# Side-chain changes in a minibinder for serine dehydrogenase proteinase

One lysine, on a loop of the target, meets three of the binder's aspartates at once. That target is serine dehydrogenase proteinase from Enterobacteriaceae, and its partner is an 82-residue minibinder.

Here is the target: MPNWSDVLGEITALAHKSPMDEVRRKYLSQLSNHTGRNVITYYSGWLQHGGAEVRHLTQMTDDDKNGLMTAINGLDVSKGLDLILHTPGGDIAALESIGHYLRSKFGTNIRAIVPMISMSCGTMLACCANEIIMGKQSNIGPIDPQFNGFSTHAIIEEWNRAQTEIFQNPAAVQMWQFILQKLNPTIIGECEKAIKWANEIVKHWLMTGMFDNDPEAESKATHVCSELNNHHTTYTHSRHIHFDKAQKIGLNVTELESDQVLQDLVLTIHHSYMHSFGGAPLAKIIENHNGNAMIWNIQS

And here is the starting design: GVRVFVEPFDDGSALAIVTIESNGRERTFTVNLAPSDFPVDEDGDRAKRLDFASPDGKIEVPVDIFLRANGALYVFVAIRRN

Co-folded model of the target and the binder:
Amino acid sequence: MPNWSDVLGEITALAHKSPMDEVRRKYLSQLSNHTGRNVITYYSGWLQHGGAEVRHLTQMTDDDKNGLMTAINGLDVSKGLDLILHTPGGDIAALESIGHYLRSKFGTNIRAIVPMISMSCGTMLACCANEIIMGKQSNIGPIDPQFNGFSTHAIIEEWNRAQTEIFQNPAAVQMWQFILQKLNPTIIGECEKAIKWANEIVKHWLMTGMFDNDPEAESKATHVCSELNNHHTTYTHSRHIHFDKAQKIGLNVTELESDQVLQDLVLTIHHSYMHSFGGAPLAKIIENHNGNAMIWNIQS
Amino acid sequence: GVRVFVEPFDDGSALAIVTIESNGRERTFTVNLAPSDFPVDEDGDRAKRLDFASPDGKIEVPVDIFLRANGALYVFVAIRRN
């Protein structure tokens, strides 16, 4: 019997020649020709392959910078970048490193295109761009950090609620001791630091990018961060923020529908990625308009 | 974590750098691939499989590198935890 590695190699060899790869390449090339810009996609298959056992592959990680280096290799960076994002987010340190790398290569000549969903660190990465292109169906999300699947804001709020209830009724201390007994002693400080870090990253990118040369840049960036980090106004970390809300909070957003050719190409590209993920055990694809790609396969 | 970097060159050679971290121990592999390491198929595409493992053997990372006839680089990364 062929061993696992030999069988995987045979399957992978056939996959790189698939009709779906050719469809993606065709429309990525057409998009680049239409705009005169470089195109790189960052696509996660987390909606098709959402189990906890594959989350380390579908989330934004430090390895993604190497995928972006592969995709950028050989490009004329003076043409700028259209970055198409579809991601649940991931690691904030990875996100910061990715954004810094993209800025070192393209400066601020970056447009983020969100055909459907770019959440959490994906929203933060979109804020690295000078302009965010969203359709009526497109969503970004809050940027509040999470520890072990819990919002850092929710952890701090529960801690503050405990203090308030105990001050109002000291007998509540017994209930709260039971509830809070498993928290490590630094968790509140760590939550506060993570929130500050997320805000500092996004504020800096907004001030040096889409708000550059604006005399109100700092106040605008602070307001955007407050709105994106405000657990009360977003209700949960997974709350979707559509075009109208993104525009209202002050982000530089452009309607995808304002350019019919762009819309048709971007949505066709999006559907080709959704089909690729639905038809194969692929976790993540970083790909450019010339067909350079890094692809993370799922193992059983 | 796992980090994979692959750079192709015009002469048909490539450089692969793979870093695997497990249990606080990190190992980096640097592989220089000659053009002869990439047999050419009927369509002009070239392919090479590389197999890596973490120092403790608990993580296996096969990497498939494809150089398309048109010059495009395609890298497939799989991660298997034992």
């Amino acid at each position: 019997m062929p061993n696992w590695s030999d069988v995987l190699g045979e399957i992978t060899a056939l996959a790189h020649k698939s009709p779906m790869d050719e469809v993606r390449r065709k429309y990525l090339s057409q998009l680049s020709n239409h705009t005169g810009r470089n195109v790189i996609t960052y696509y996660s298959g987390w909606l098709q392959h959402g189990g906890a056992e594959v989350r380390h592959l579908t989330q934004m990680t430090d390895d993604d910078k190497n995928g972006l280096m592969t995709a950028i290799n050989g490009l004329d960076v003076s043409k700028g970048l259209d970055l198409i994002l579809h991601t649940p987010g991931g690691d904030i340190a990875a996100l910061e490193s990715i954004g810094h790398y993209l800025r070192s290569k393209f400066g601020t000549n970056i447009r983020a295109i969100v055909p459907m969903i770019s959440m959490s660190c994906g929203t933060m990465l979109a804020c690295c761009a000078n302009e965010i292109i969203m359709g009526k169906q497109s969503n970004i999300g809050p940027i509040d950090p999470q520890f072990n699947g819990f919002s850092t804001h929710a952890i701090i709020e529960e801690w503050n609620r405990a203090q308030t209830e105990i001050f109002q009724n000291p007998a509540a201390v017994q209930m709260w001791q039971f509830i809070l007994q498993k928290l490590n002693p630094t968790i509140i400080g760590e939550c506060e630091k993570a929130i500050k870090w997320a805000n500092e990253i996004v504020k800096h990118w907004l001030m040096t990018g889409m708000f550059d040369n604006d005399p109100e840049a700092e106040s605008k960036a602070t307001h955007v961060c407050s709105e994106l980090n405000n657990h009360h106004t977003t209700y949960t970390h997974s709350r979707h923020i559509h075009f109208d809300k993104a525009q209202k909070i002050g982000l530089n957003v452009t309607e995808l529908e304002s350019d019919q050719v762009l819309q048709d190409l971007v949505l066709t590209i999006h559907h080709s990625y959704m089909h690729s993920f639905g038809g194969a055990p692929l976790a993540k694809i970083i790909e450019n308009h010339n067909g350079n790609a890094m692809i993370w396969n799922i193992q059983s | 974590g796992v980090r994979v970097f692959v750079e192709p060159f015009d002469d048909g050679s490539a450089l692969a750098i793979v870093t695997i971290e497990s249990n606080g121990r990190e190992r980096t592999f640097t592989v220089n691939l000659a053009p002869s390491d990439f047999p050419v198929d009927e369509d002009g595409d070239r392919a090479k499989r590389l197999d890596f493992a973490s120092p403790d053997g608990k993580i296996e990372v096969p990497v498939d590198i494809f150089l398309r006839a048109n010059g495009a680089l395609y890298v497939f990364v799989a991660i298997r935890r034992n």

Every structure and binding outcome here is a model's prediction, not a laboratory measurement.

The lysine is target K17, and the aspartates are binder D41, D43 and D45. Elsewhere, the binder's sixth strand pairs with the target strand from A293 to N297, while its first, fourth and fifth strands meet target helices. We compare each candidate with the template, the best design so far, from which it is made.

1. We begin with D43N, in the binder loop, where the aspartate forms a salt bridge with target K17. The candidate underperforms badly in silico. The model finds no convincing placement for it. Asparagine has nearly the same shape, so the lost charge is the likely cause.

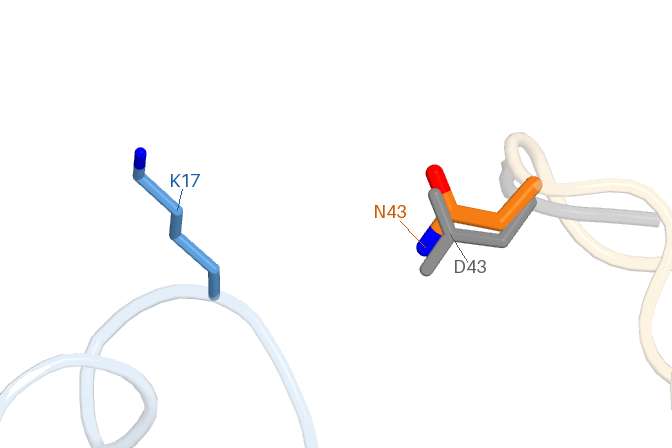
D43N is shown beside target K17, with the old side chain gray, the new one orange and target residues blue. Only one of the repeated predictions is pictured each time, with dashes for its possible hydrogen bonds; the description keeps to bonds found in a majority of the models.

2. R3N changes a first-strand arginine that rests against target D63. By the model, this candidate is more likely to bind, and it becomes the template. The asparagine hydrogen-bonds to target D63 and N66, and binder F5 now touches N66 too, although binder R68 loses its salt bridge with target E22. A short polar group seems to fit this helix better.

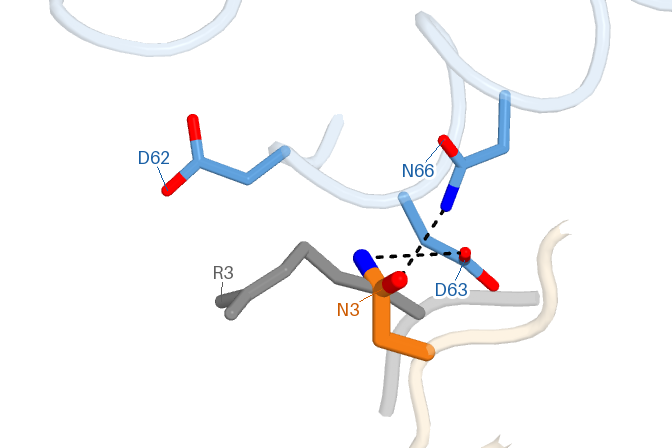
R3N is shown with target D62, D63 and N66.

3. D43Y puts an aromatic ring in place of the loop aspartate that pairs with target K17. Predicted binding becomes far less likely, and no reliable complex emerges. Two very different neutral residues now fare alike, which points to a need for negative charge.

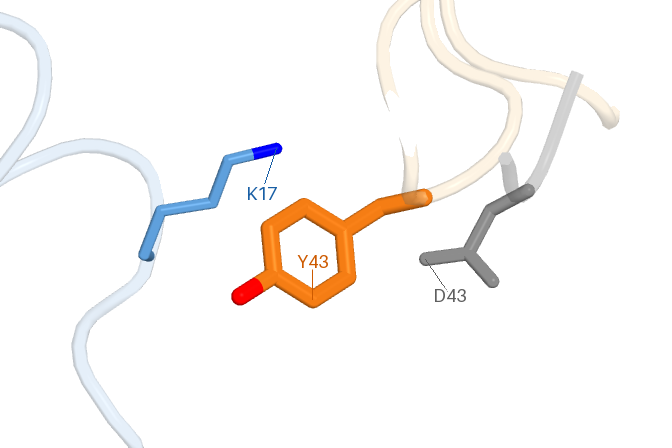
D43Y is shown with target K17.

4. Now take R68Y, on the fifth strand. The arginine lies against target H16 and R25, close to the latter's positive charge. The candidate underperforms in silico. Tyrosine touches R25 and hydrogen-bonds to it, but no longer meets H16, and binder D45 and A72 lose contacts with target H16 and N292, respectively. Those losses may outweigh any relief from repulsion.

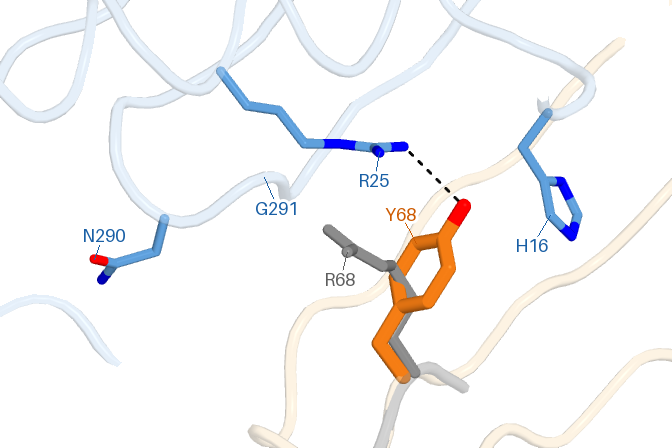
R68Y is shown with target H16, R25, N290 and G291.

5. N32D adds a charge on the third strand, at a position with no lasting target contact. The prediction is essentially unchanged, so the template stays. The aspartate finds no steady partner either, which probably explains why.

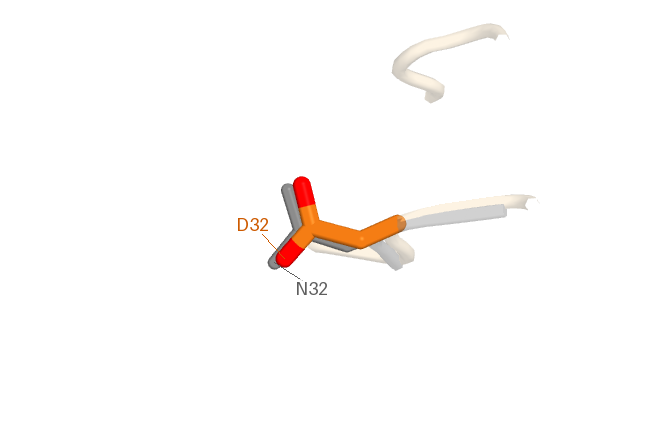
N32D is shown, with no target residue near enough to draw.

6. A72I enlarges a sixth-strand alanine that sits against target G291 and N292. The model finds this candidate much less likely to bind and cannot place it with confidence. Presumably a branched side chain has no room so near the target's backbone.

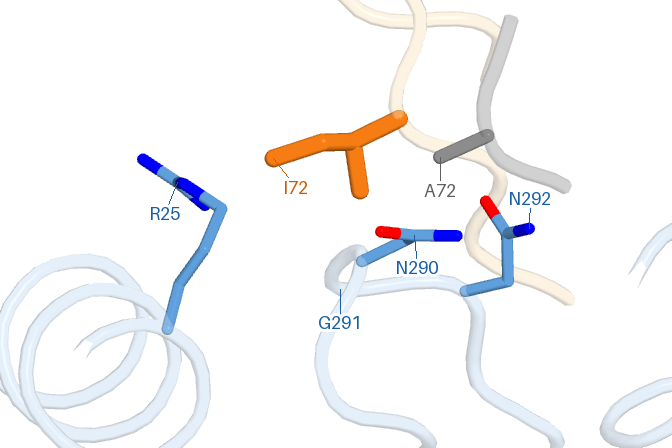
A72I is shown with target R25, N290, G291 and N292.

7. Farther along that strand comes V77R. The valine leans on target W296, while its backbone pairs with target I295 and N297. In silico, the candidate underperforms by a wide margin, with no dependable bound arrangement. A long, charged side chain may be hard to accommodate within the paired strands.

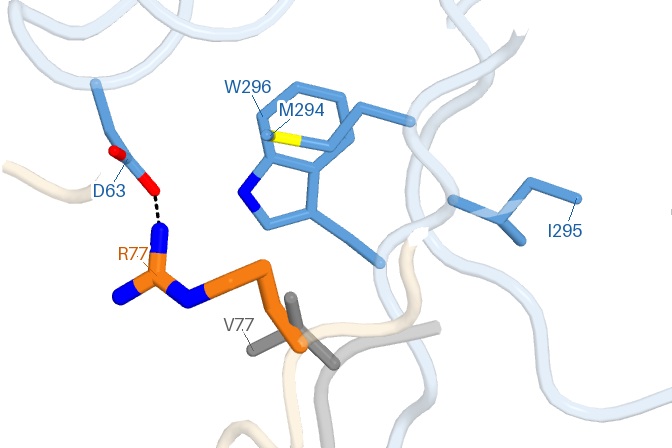
V77R is shown with target D63, M294, I295 and W296.

8. L73N changes a sixth-strand leucine that touches target T70 and makes backbone hydrogen bonds to target N292 and A293. Binding is far less likely, by the model, and the binder's position becomes uncertain. Asparagine could make the same backbone bonds, so we suspect the loss of hydrophobic packing.

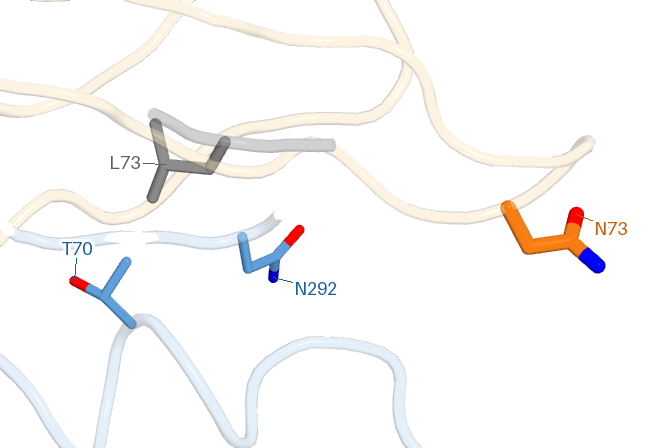
L73N is overlaid on the template's pose, with target T70 and N292.

9. Back on the first strand, V6Y replaces a valine that only grazes target T70. This candidate underperforms severely in silico. Tyrosine also just brushes T70, and binder A72 loses its contact with target N292. The contacts do not explain so large a drop.

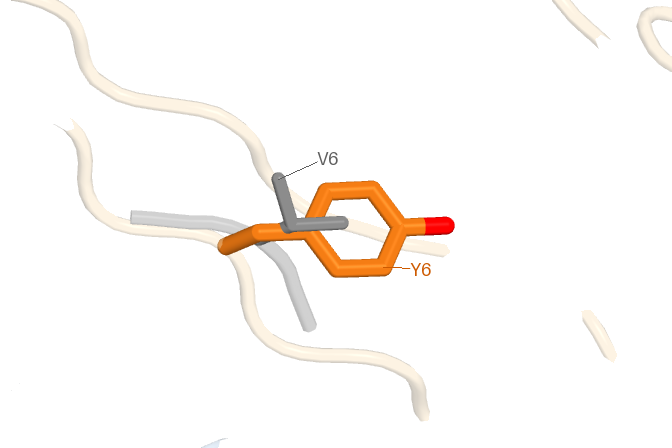
V6Y is shown, with no target residue within drawing range.

10. A78T adds a hydroxyl and a methyl to a sixth-strand alanine lying against target Q299. The candidate strongly outperforms in silico and is our new template. Threonine keeps that contact and hydrogen-bonds to target N297. Binder I79 gains backbone bonds with target N297 and Q299, and binder N70 bonds to the backbone of target N290. Threonine favors extended strands, so it plausibly helps the pairing run farther.

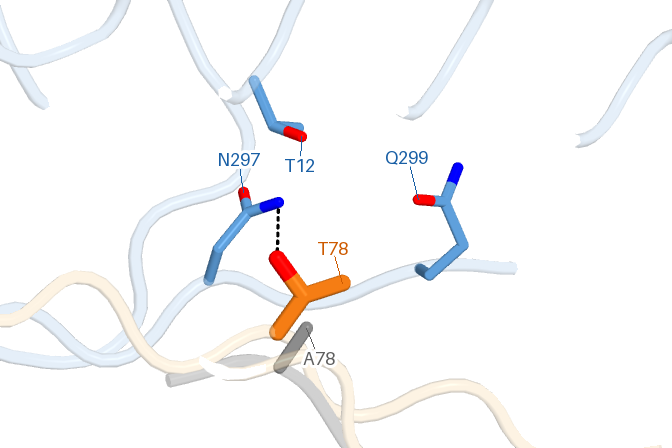
A78T is shown with target T12, N297 and Q299.

11. Consider Y74R, on the same strand. The tyrosine nestles among target H16, D21, A293 and I295, hydrogen-bonding to D21 and the backbone of target A15. The model rates this candidate less likely to bind. Arginine forms salt bridges with target D21 and E287, but approaches the positive target R24 and R25 and gives up H16 and I295. Repulsion and lost packing probably cost more than the bridges return.

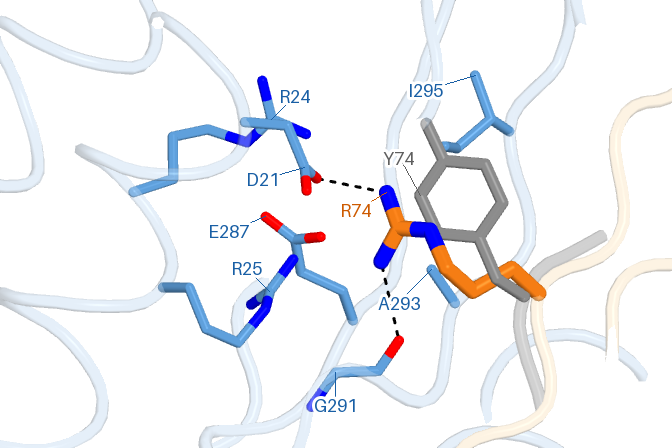
Y74R is shown with target D21, R24, R25, E287, G291, A293 and I295.

12. R81V, at the end of the sixth strand, replaces an arginine that hydrogen-bonds to target H56. The result is about level in silico, and the change is not kept. Valine loses that bond but pairs its backbone with target Q299, perhaps an even trade.

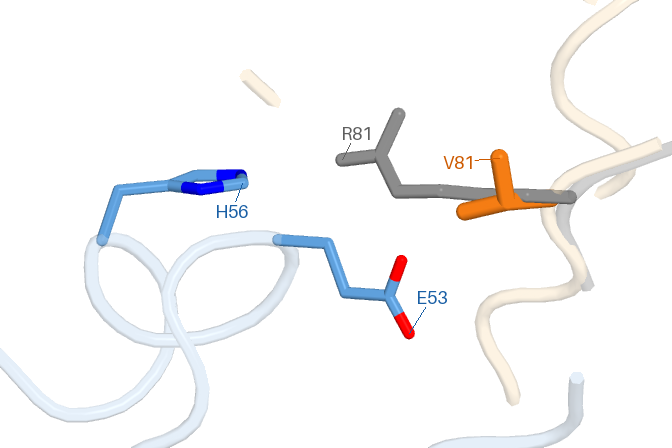
R81V is shown with target E53 and H56.

13. V77Q revisits the valine that touches target W296 and pairs with target I295 and N297. By the model, binding is about as likely as before, so valine stays. Glutamine preserves all these contacts. Polarity is therefore tolerated on this template, and arginine's trouble on the earlier one may reflect charge or length.

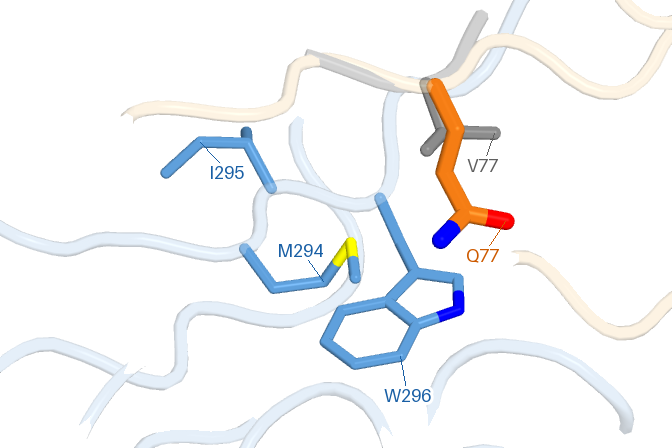
V77Q is shown with target M294, I295 and W296.

14. I79R alters a sixth-strand isoleucine that meets target L57 and shares backbone bonds with target N297 and Q299. The candidate underperforms in silico. Of those contacts, arginine retains only the bond to Q299. A nonpolar contact with the target's leucine likely helps hold this end of the strand down.

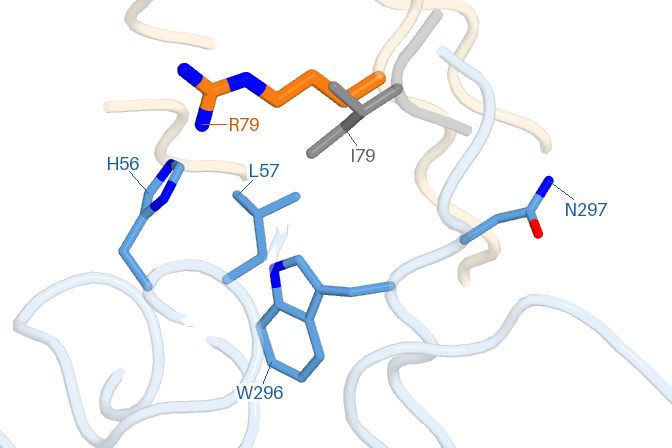
I79R is shown with target H56, L57, W296 and N297.

15. V6I adds one carbon to the first-strand valine that skims target T70. The model sees little difference, and the template stands. Isoleucine makes no consistent target contact. Set beside tyrosine, it suggests that this position prefers a modest aliphatic residue, possibly for the binder's own fold.

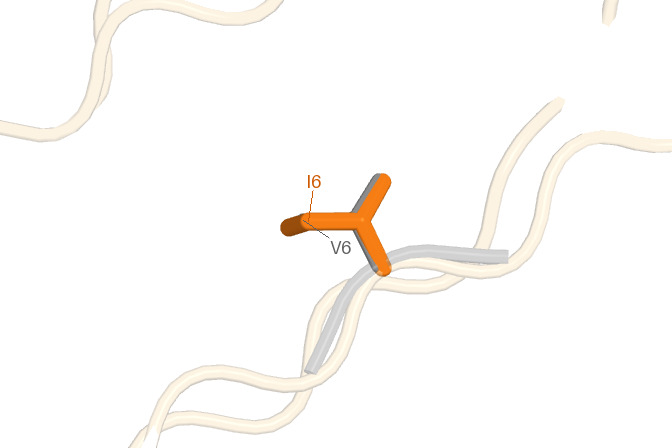
V6I is shown, with no target residue close enough to include.

16. F66V removes a fifth-strand ring that lies across target A13 and H16. This candidate outperforms in silico and takes over as the template. Valine touches only H16, while binder R49 gains a hydrogen bond to the backbone of target L8. The smaller, strand-favoring residue may let the sheet settle better against the helix.

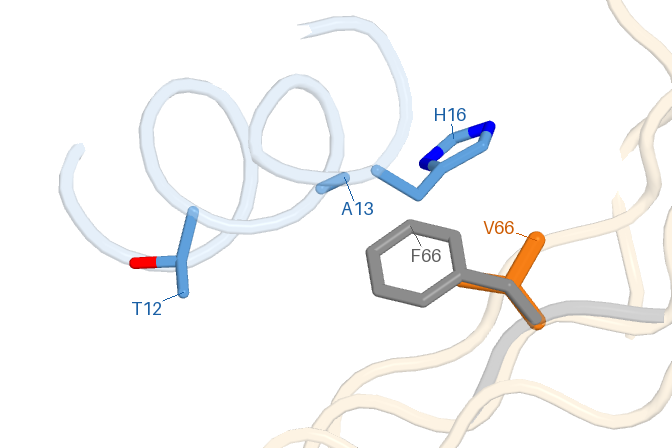
F66V is shown with target T12, A13 and H16.

17. F5Y adds a hydroxyl to the first-strand ring that rests on target N66 and M69. Predicted binding holds steady, and phenylalanine stays. Tyrosine makes the same contacts, and its hydroxyl apparently finds no partner on the target.

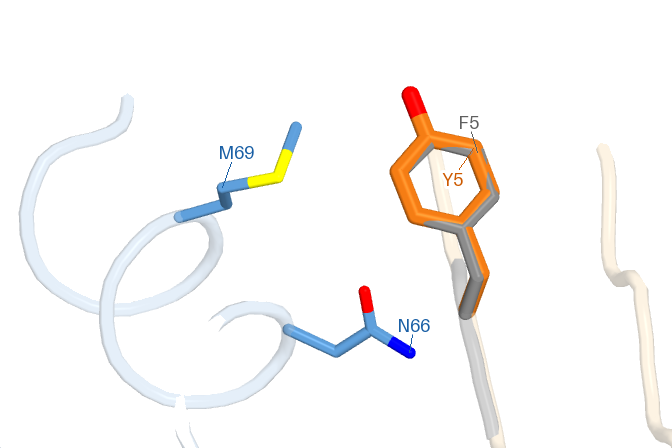
F5Y is shown with target N66 and M69.

The best design in this series carries R3N, A78T and F66V. It far outperforms the starting design in silico, and its interface is predicted with confidence.

Here is its sequence: GVNVFVEPFDDGSALAIVTIESNGRERTFTVNLAPSDFPVDEDGDRAKRLDFASPDGKIEVPVDIVLRANGALYVFVTIRRN

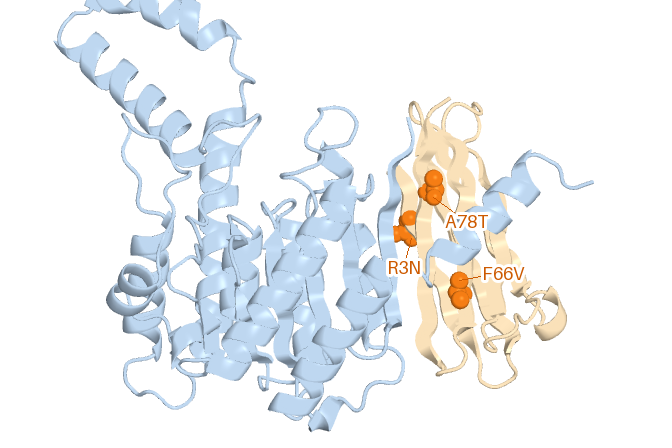
The whole final complex is shown with the target pale blue, the binder pale orange and side chains that differ from the start as orange spheres.

So what does this target want from a binder? The predictions favor a sixth strand that pairs with target A293 through Q299. Along that binder strand, they favor a small residue at 72, a hydrophobic one at 73, tyrosine at 74, an uncharged residue at 77, threonine at 78 and a nonpolar side chain at 79. Around it, they favor a negative charge at binder 43 for target K17, a short hydrogen-bonding residue at binder 3, and a compact one at binder 66, with arginine preferred to tyrosine at 68.

They argue against neutralizing binder 43, enlarging 72, making 73 polar, placing a large ring at 6, or putting arginine at 74, 77 or 79, even where it gains salt bridges.